User: The target is a bacterial DUF1971 domain-containing protein, and the binder is a nanobody.

Target sequence: MISPVLPGNVQKYAETPMFTETSVPKKLLGLDDNKPGVWGRIVVIQGQLDYIIPGSPEQRYRLSPEQYGIIRPTELHRVELVGNVRFKVEFLKKGKGAEA

Starting nanobody: QVQLVETGGGLVQPGGSLRLSCTASGFTISSSLMNWVRQAPGKGLEWLSGISGDEGIPYYADSVKGRFTISRDNAKNTLYLQMNSLQPDDTAVYFCAKDRSYWGPAASEEDFDIWGQGTQVTVSS

Computed backbone of the complex, before any changes:
Amino acid sequence: MISPVLPGNVQKYAETPMFTETSVPKKLLGLDDNKPGVWGRIVVIQGQLDYIIPGSPEQRYRLSPEQYGIIRPTELHRVELVGNVRFKVEFLKKGKGAEA
Amino acid sequence: QVQLVETGGGLVQPGGSLRLSCTASGFTISSSLMNWVRQAPGKGLEWLSGISGDEGIPYYADSVKGRFTISRDNAKNTLYLQMNSLQPDDTAVYFCAKDRSYWGPAASEEDFDIWGQGTQVTVSS
Repeated sequence: MISPVLPGNVQKYAETPMFTETSVPKKLLGLDDNKPGVWGRIVVIQGQLDYIIPGSPEQRYRLSPEQYGIIRPTELHRVELVGNVRFKVEFLKKGKGAEA
Repeated sequence: QVQLVETGGGLVQPGGSLRLSCTASGFTISSSLMNWVRQAPGKGLEWLSGISGDEGIPYYADSVKGRFTISRDNAKNTLYLQMNSLQPDDTAVYFCAKDRSYWGPAASEEDFDIWGQGTQVTVSS
């Protein structure tokens, strides 16, 4: 299937700390979702990480410094460790007009 | 029954620091996503920072990252915001707020279900 892309009308507004294979939150290793209207961008600085969307068939994306992951709002997902890694998650939403 | 009470606001000179406190009663902050939000005079609400329940993952708005630090003391059921390098544009009423979600940075004011009364921070020479 086509890799997800960010909409052109979202802007980064927050990010997590840098995570490693020993500091990755358990919430990301299990099934998780983002709030309505909130996009995520998984940015790998070093190493590799798998991004997984459950389903039949399951969608799997190998992430690396050359390929970031896209988390759609409310979409169930998880990550799996491949080896040593350094990564962060950036959060994006539509600009000012999204006060509600 | 549930309540959030902010303290620690005041007058500070540019470049100064303040630590805000927010004490919760009626619920446990360590299992809640807690946030700091501010409202400058004549402006809308601005989300600043949050800390997730359980694992305590901190989130920061890009506008305050590097200057503000969110933390909590679970034994005192108290949330903190350490604010450094304060500038006049940081002048606002600062609120703590409980998010309805377990984690993730706030996207709108409708994410919050419990609010404190707020504490005034004024940065002025």

What is the site like?

Expert: It spans target strand residues such as K12, Y13, E15 and F91, loop residues such as P17, P25 and K35, and the helical K26 and K27. Numbering runs sequentially along each chain and follows no antibody scheme. All structures and outcomes here are computed predictions, untested by experiment.

User: The first step is E55W+A106Y+E110M. What happens?

Expert: Binder E55, in CDR2, rests against target P25 and K26 and hydrogen-bonds to the K26 backbone. In CDR3, A106 grazes target Y13, K35 and K93, while E110 has no stable contact. The variant is inferior by the score, and the model cannot place it reliably. Lost hydrogen bonding or added bulk could be responsible.

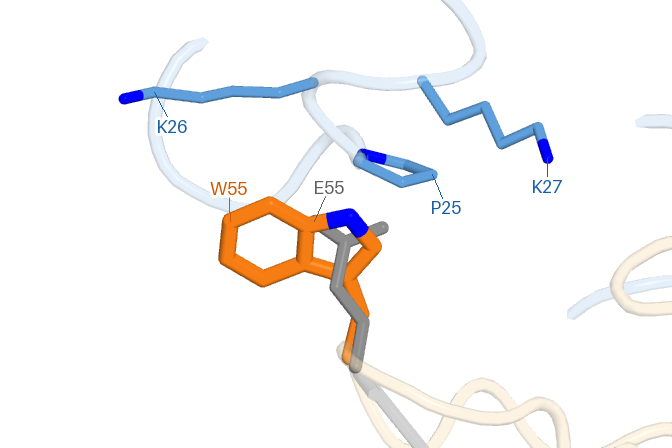
E55W beside target P25, K26 and K27, with the old side chain gray, the new one orange and target residues blue. Here and below, any dashes link polar atoms that lie close in one sampled model; only those that persist from model to model count as bonds in the text.

User: What about W103K+P105Q?

Expert: In CDR3, W103 lies against target K27, L28 and D32. Binder P105 contacts target Y13, A14 and F91, and its backbone hydrogen-bonds to Y13 and K35. Predicted affinity is lower, with no dependable binding arrangement. Flexible polar chains may be poor replacements for these rings.

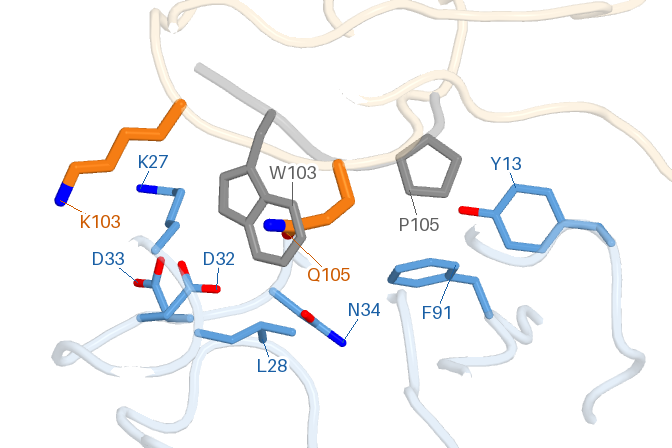
W103K+P105Q overlaid on the earlier pose, near target Y13, K27, D32 and F91.

User: And G104K+P105N?

Expert: Binder G104, like the neighboring proline, hydrogen-bonds to target K35 through its backbone. This pair comes out behind in the prediction, and its placement is uncertain. Glycine followed by proline may support a turn that other residues adopt less easily.

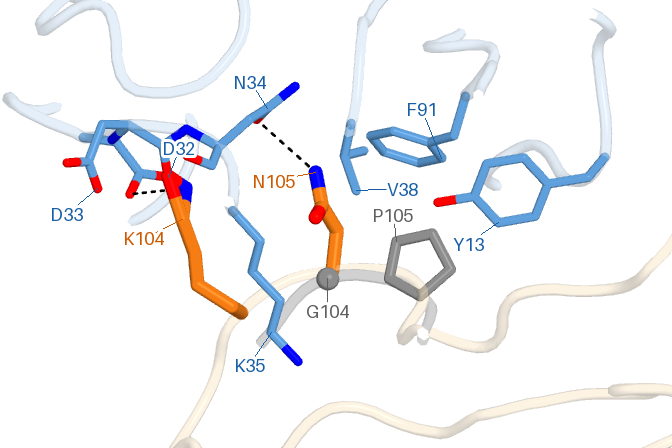
G104K+P105N near target Y13, K35, V38 and F91.

User: How does S101Y+P105E fare?

Expert: In CDR3, S101 only brushes target K35, whereas P105 sits against target Y13 and F91. The substitutions are expected to hurt. No reliable complex emerges, but a charge may be unwelcome beside those aromatic rings.

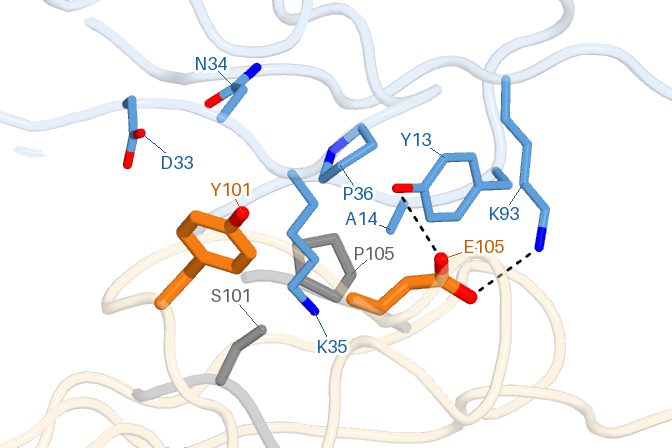
S101Y+P105E near target Y13, A14, K35 and K93.

User: What does Y59R+D99L do?

Expert: Y59 in CDR2 leans on target F91, and D99 in CDR3 forms a salt bridge with target K35. By the model, this variant is less likely to bind, and its contacts are unresolved. Leucine cannot keep the salt bridge, and arginine adds positive charge near a lysine-rich surface, so either could contribute.

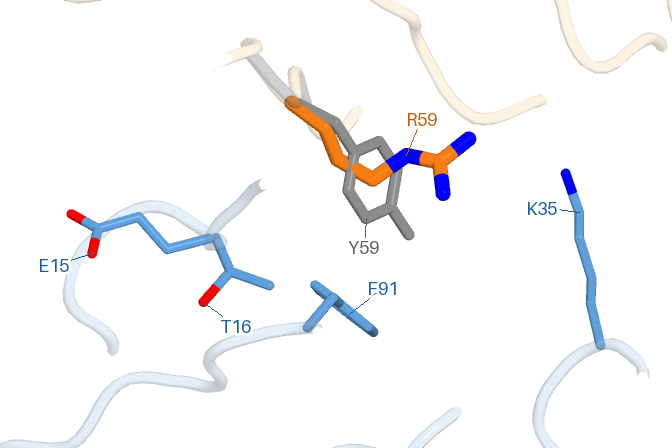
Y59R overlaid on the earlier pose, with target E15, T16, K35 and F91.

User: What about Y102W+P105W?

Expert: Binder Y102, in CDR3, skims target K27, and P105 occupies the target's Y13, A14 and F91 patch. Predicted affinity is lower, so the starting design remains the current lead. The variant has no trustworthy placement. Every replacement of P105, whether polar, charged or aromatic, accompanies a setback, suggesting that proline's shape matters, though it never changes alone.

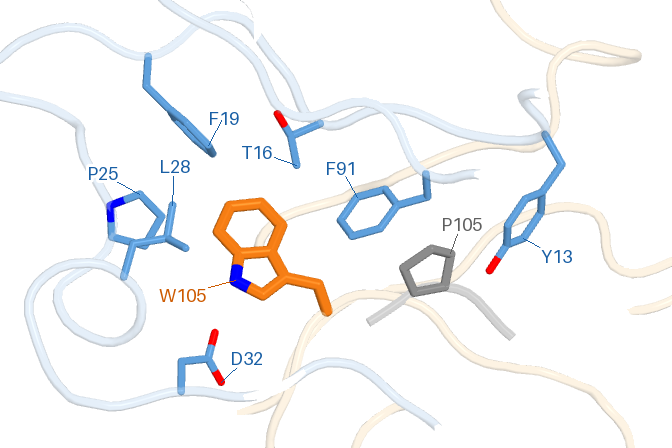
P105W overlaid on the earlier pose, near target Y13, F19 and F91.

User: And I57V+P58L+W103Y?

Expert: In CDR2, I57 touches target F19 and P25, and P58 touches target P17. Binder W103 covers target K27, L28 and D32. This variant comes out far ahead in the prediction and becomes the current lead.

V57 retains target P25, L58 retains P17, and Y103 retains K27. Binder Y60 gains a backbone-to-backbone hydrogen bond with target E15, while binder G104 loses its bond to K35. Removing proline may let the binder's backbone align with the target strand, and tyrosine may fit more easily than tryptophan, but the step cannot separate these effects.

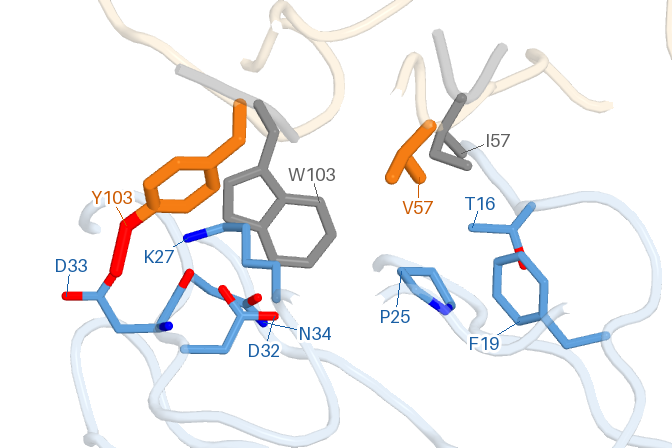
W103Y and I57V near target F19, P25, K27 and D32.

User: What happens with E55G+L58P?

Expert: In the current lead, E55 contacts target P25 and K26 and hydrogen-bonds to the K26 and K27 backbone, while L58 meets target P17. The result is far inferior by the score. G55 hardly reaches target P25, although P58 still touches P17. Binder D62 stops packing against target K12, and binder P105 loses its bond to K35. Losing glutamate's hydrogen bonds is a plausible cause, and the restored proline may add to it.

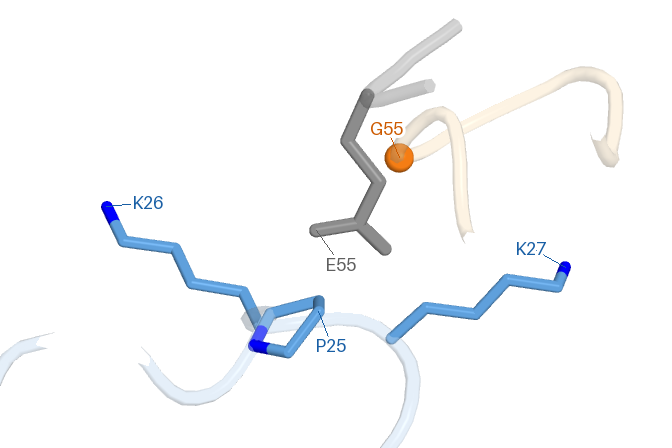
E55G beside target P25, K26 and K27.

User: How about Y103D+A106G?

Expert: Binder Y103 rests on target K27, and the A106 backbone hydrogen-bonds to target Y13. Predicted affinity is much lower. D103 touches target K35 but lies near the like charge of target D33, and G106 only grazes target Y13 and K35. Repulsion, a missing ring and a looser loop could all contribute.

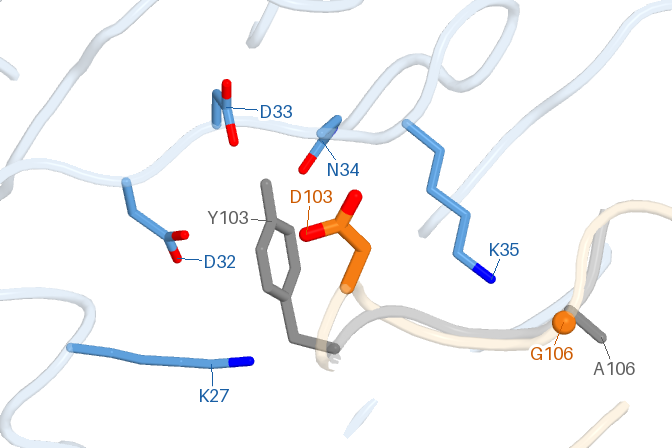
Y103D+A106G near target K27, D32, D33 and K35.

User: And G104D+A106K+D111R?

Expert: In CDR3, G104 lightly touches target K35, A106 bonds to target Y13, and D111 forms a salt bridge with K35. These substitutions are expected to hurt greatly, and the model finds no convincing arrangement. Arginine would face that lysine with a like charge, though the other changes may also disturb the loop.

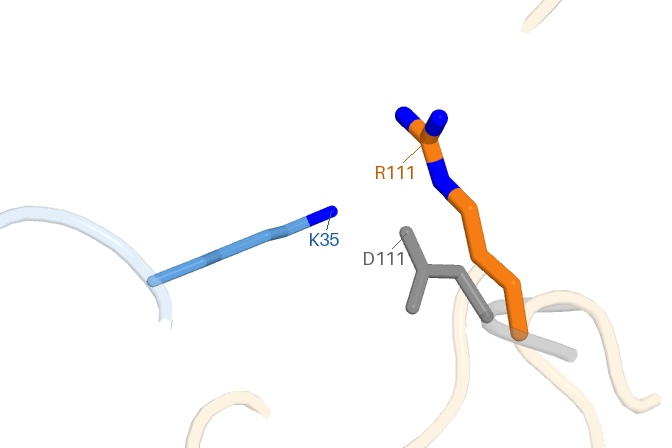
D111R overlaid on the earlier pose, beside target K35.

User: What does E55D+Y103W do?

Expert: Binder E55 holds the backbone of target K26 and K27, and binder Y103 lies against K27. The variant falls far behind in the prediction. D55 just brushes target P25 and K27, probably because aspartate is too short to make the same bonds. W103 contacts target K27, D32 and F91, and binder G104 regains its bond to K35, so added contacts need not mean a better design.

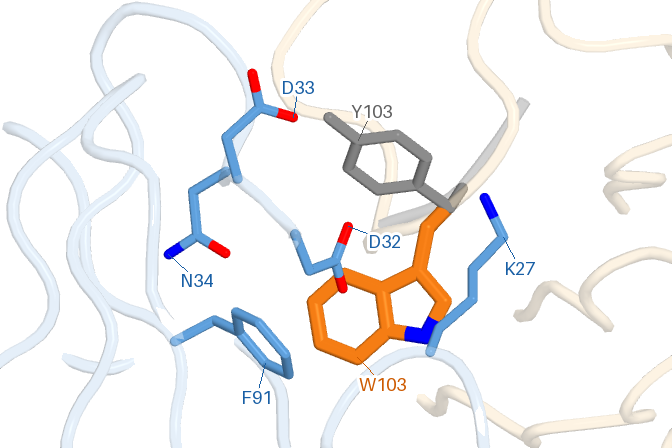
Y103W near target K27, D32 and F91.

User: What about Y103T+G104A+D111L?

Expert: Binder Y103 meets target K27, while G104 skims target K35 and D111 pairs with its charge. By the model, the variant is much less likely to bind, and the current lead stays. Its position is too uncertain to read contacts from. Both replacements of D111 remove a salt-bridging group, which may matter, but neither is isolated.

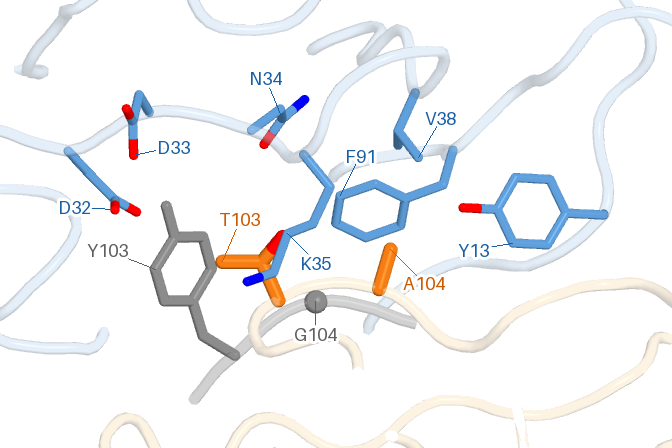
Y103T and G104A near target Y13, D32, K35 and F91.

User: How does Y102A+F112L fare?

Expert: Neither CDR3 residue has a consistent target contact in the current lead. The variant is superior by the score, and both substitutions carry forward. A102 and L112 also make no lasting contact, while a backbone hydrogen bond to target K35 shifts from binder P105 to G104. The contacts do not explain the gain, though an effect on loop shape is possible.

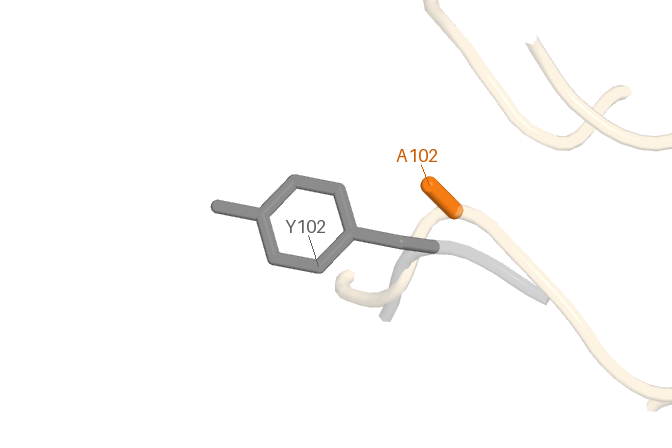
Y102A, with no target residue close enough to draw.

User: And L33T+G53A?

Expert: L33 in CDR1 grazes target K35, and G53 in CDR2 has no stable contact. Predicted affinity is higher, making this the current lead. Neither new residue steadily touches the target, and binder G104 loses its bond to K35. The benefit may be indirect, since the contacts offer no clear reason.

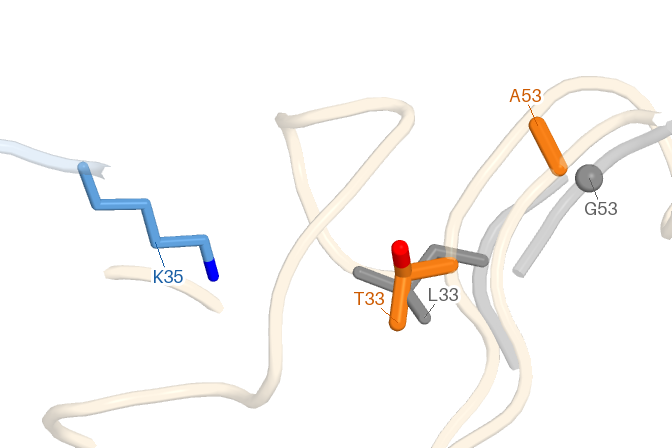
L33T+G53A with target K35.

User: What happens with T33L+L58P+Y103W?

Expert: Binder T33 has no regular partner, L58 touches target P17, and Y103 touches target K27. Restoring the starting residues is expected to hurt substantially. L33 brushes target K35, P58 and W103 keep the same partners, and binder G104 recovers its bond to K35. These similar contacts explain little, but the result agrees with the earlier gains from the opposite changes.

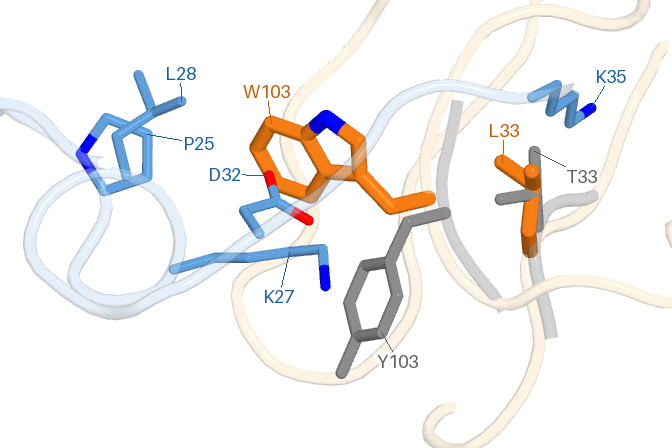
Y103W and T33L near target K27, L28, D32 and K35.

User: What about L58K+Y103W?

Expert: Again, binder L58 sits on target P17 and Y103 on target K27. This pair comes out far behind in the prediction. K58 still meets P17, W103 contacts target K27 and D32 with a hydrogen bond to D32, and binder P105 regains its bond to K35. Every return to tryptophan accompanies a large loss, suggesting that tyrosine suits this position better, although another substitution is always present.

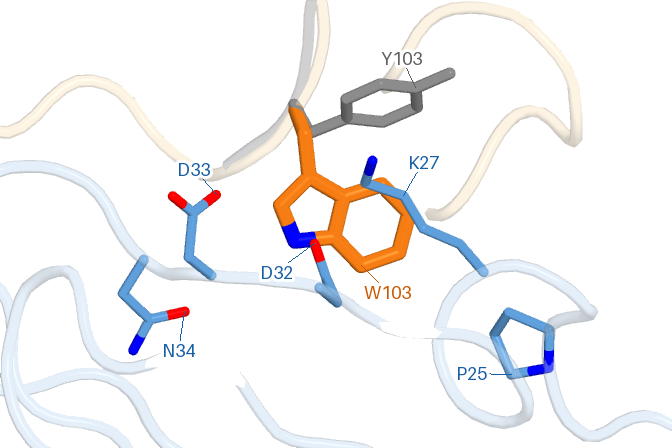
Y103W near target P25, K27 and D32.

User: Which design is best overall?

Expert: It carries L33T+G53A+I57V+P58L+Y102A+W103Y+F112L. It is far superior to the start by the score, and its interface is predicted with confidence.

Final sequence: QVQLVETGGGLVQPGGSLRLSCTASGFTISSSTMNWVRQAPGKGLEWLSGISADEGVLYYADSVKGRFTISRDNAKNTLYLQMNSLQPDDTAVYFCAKDRSAYGPAASEEDLDIWGQGTQVTVSS

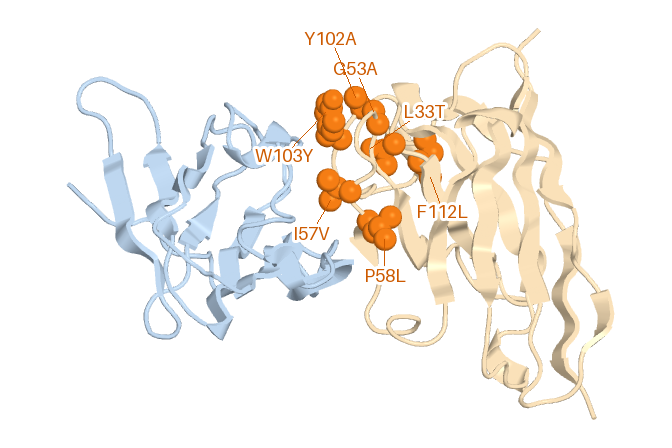
The final complex, with the target pale blue, the binder pale orange and side chains that differ from the start as orange spheres.

User: What does this target want from a binder?

Expert: In CDR2, the predictions favor glutamate at 55, long enough to reach the backbone of target K26 and K27. Nonpolar V57 and L58 meet target P25 and P17, and aromatic Y59 meets target T16 and F91. The framework also contributes, although no step varies it: W47 contacts target A14, Y60 pairs backbones with target E15, and D62 and K65 form salt bridges with target K12 and E15, respectively.

In CDR3, they favor acidic residues at 99 and 111 around target K35, tyrosine at 103 against target K27, and glycine at 104 followed by P105 against target Y13, A14 and F91. Binder T33, A53, A102 and L112 arrive in favorable pairs without steady target contacts.

The predictions argue against shortening or enlarging binder E55, replacing G104 or P105, removing the acidic partners of target K35, or putting proline or lysine at binder position 58. They also disfavor tryptophan or aspartate in place of Y103. Because every step combines substitutions, these preferences for individual positions remain inferences.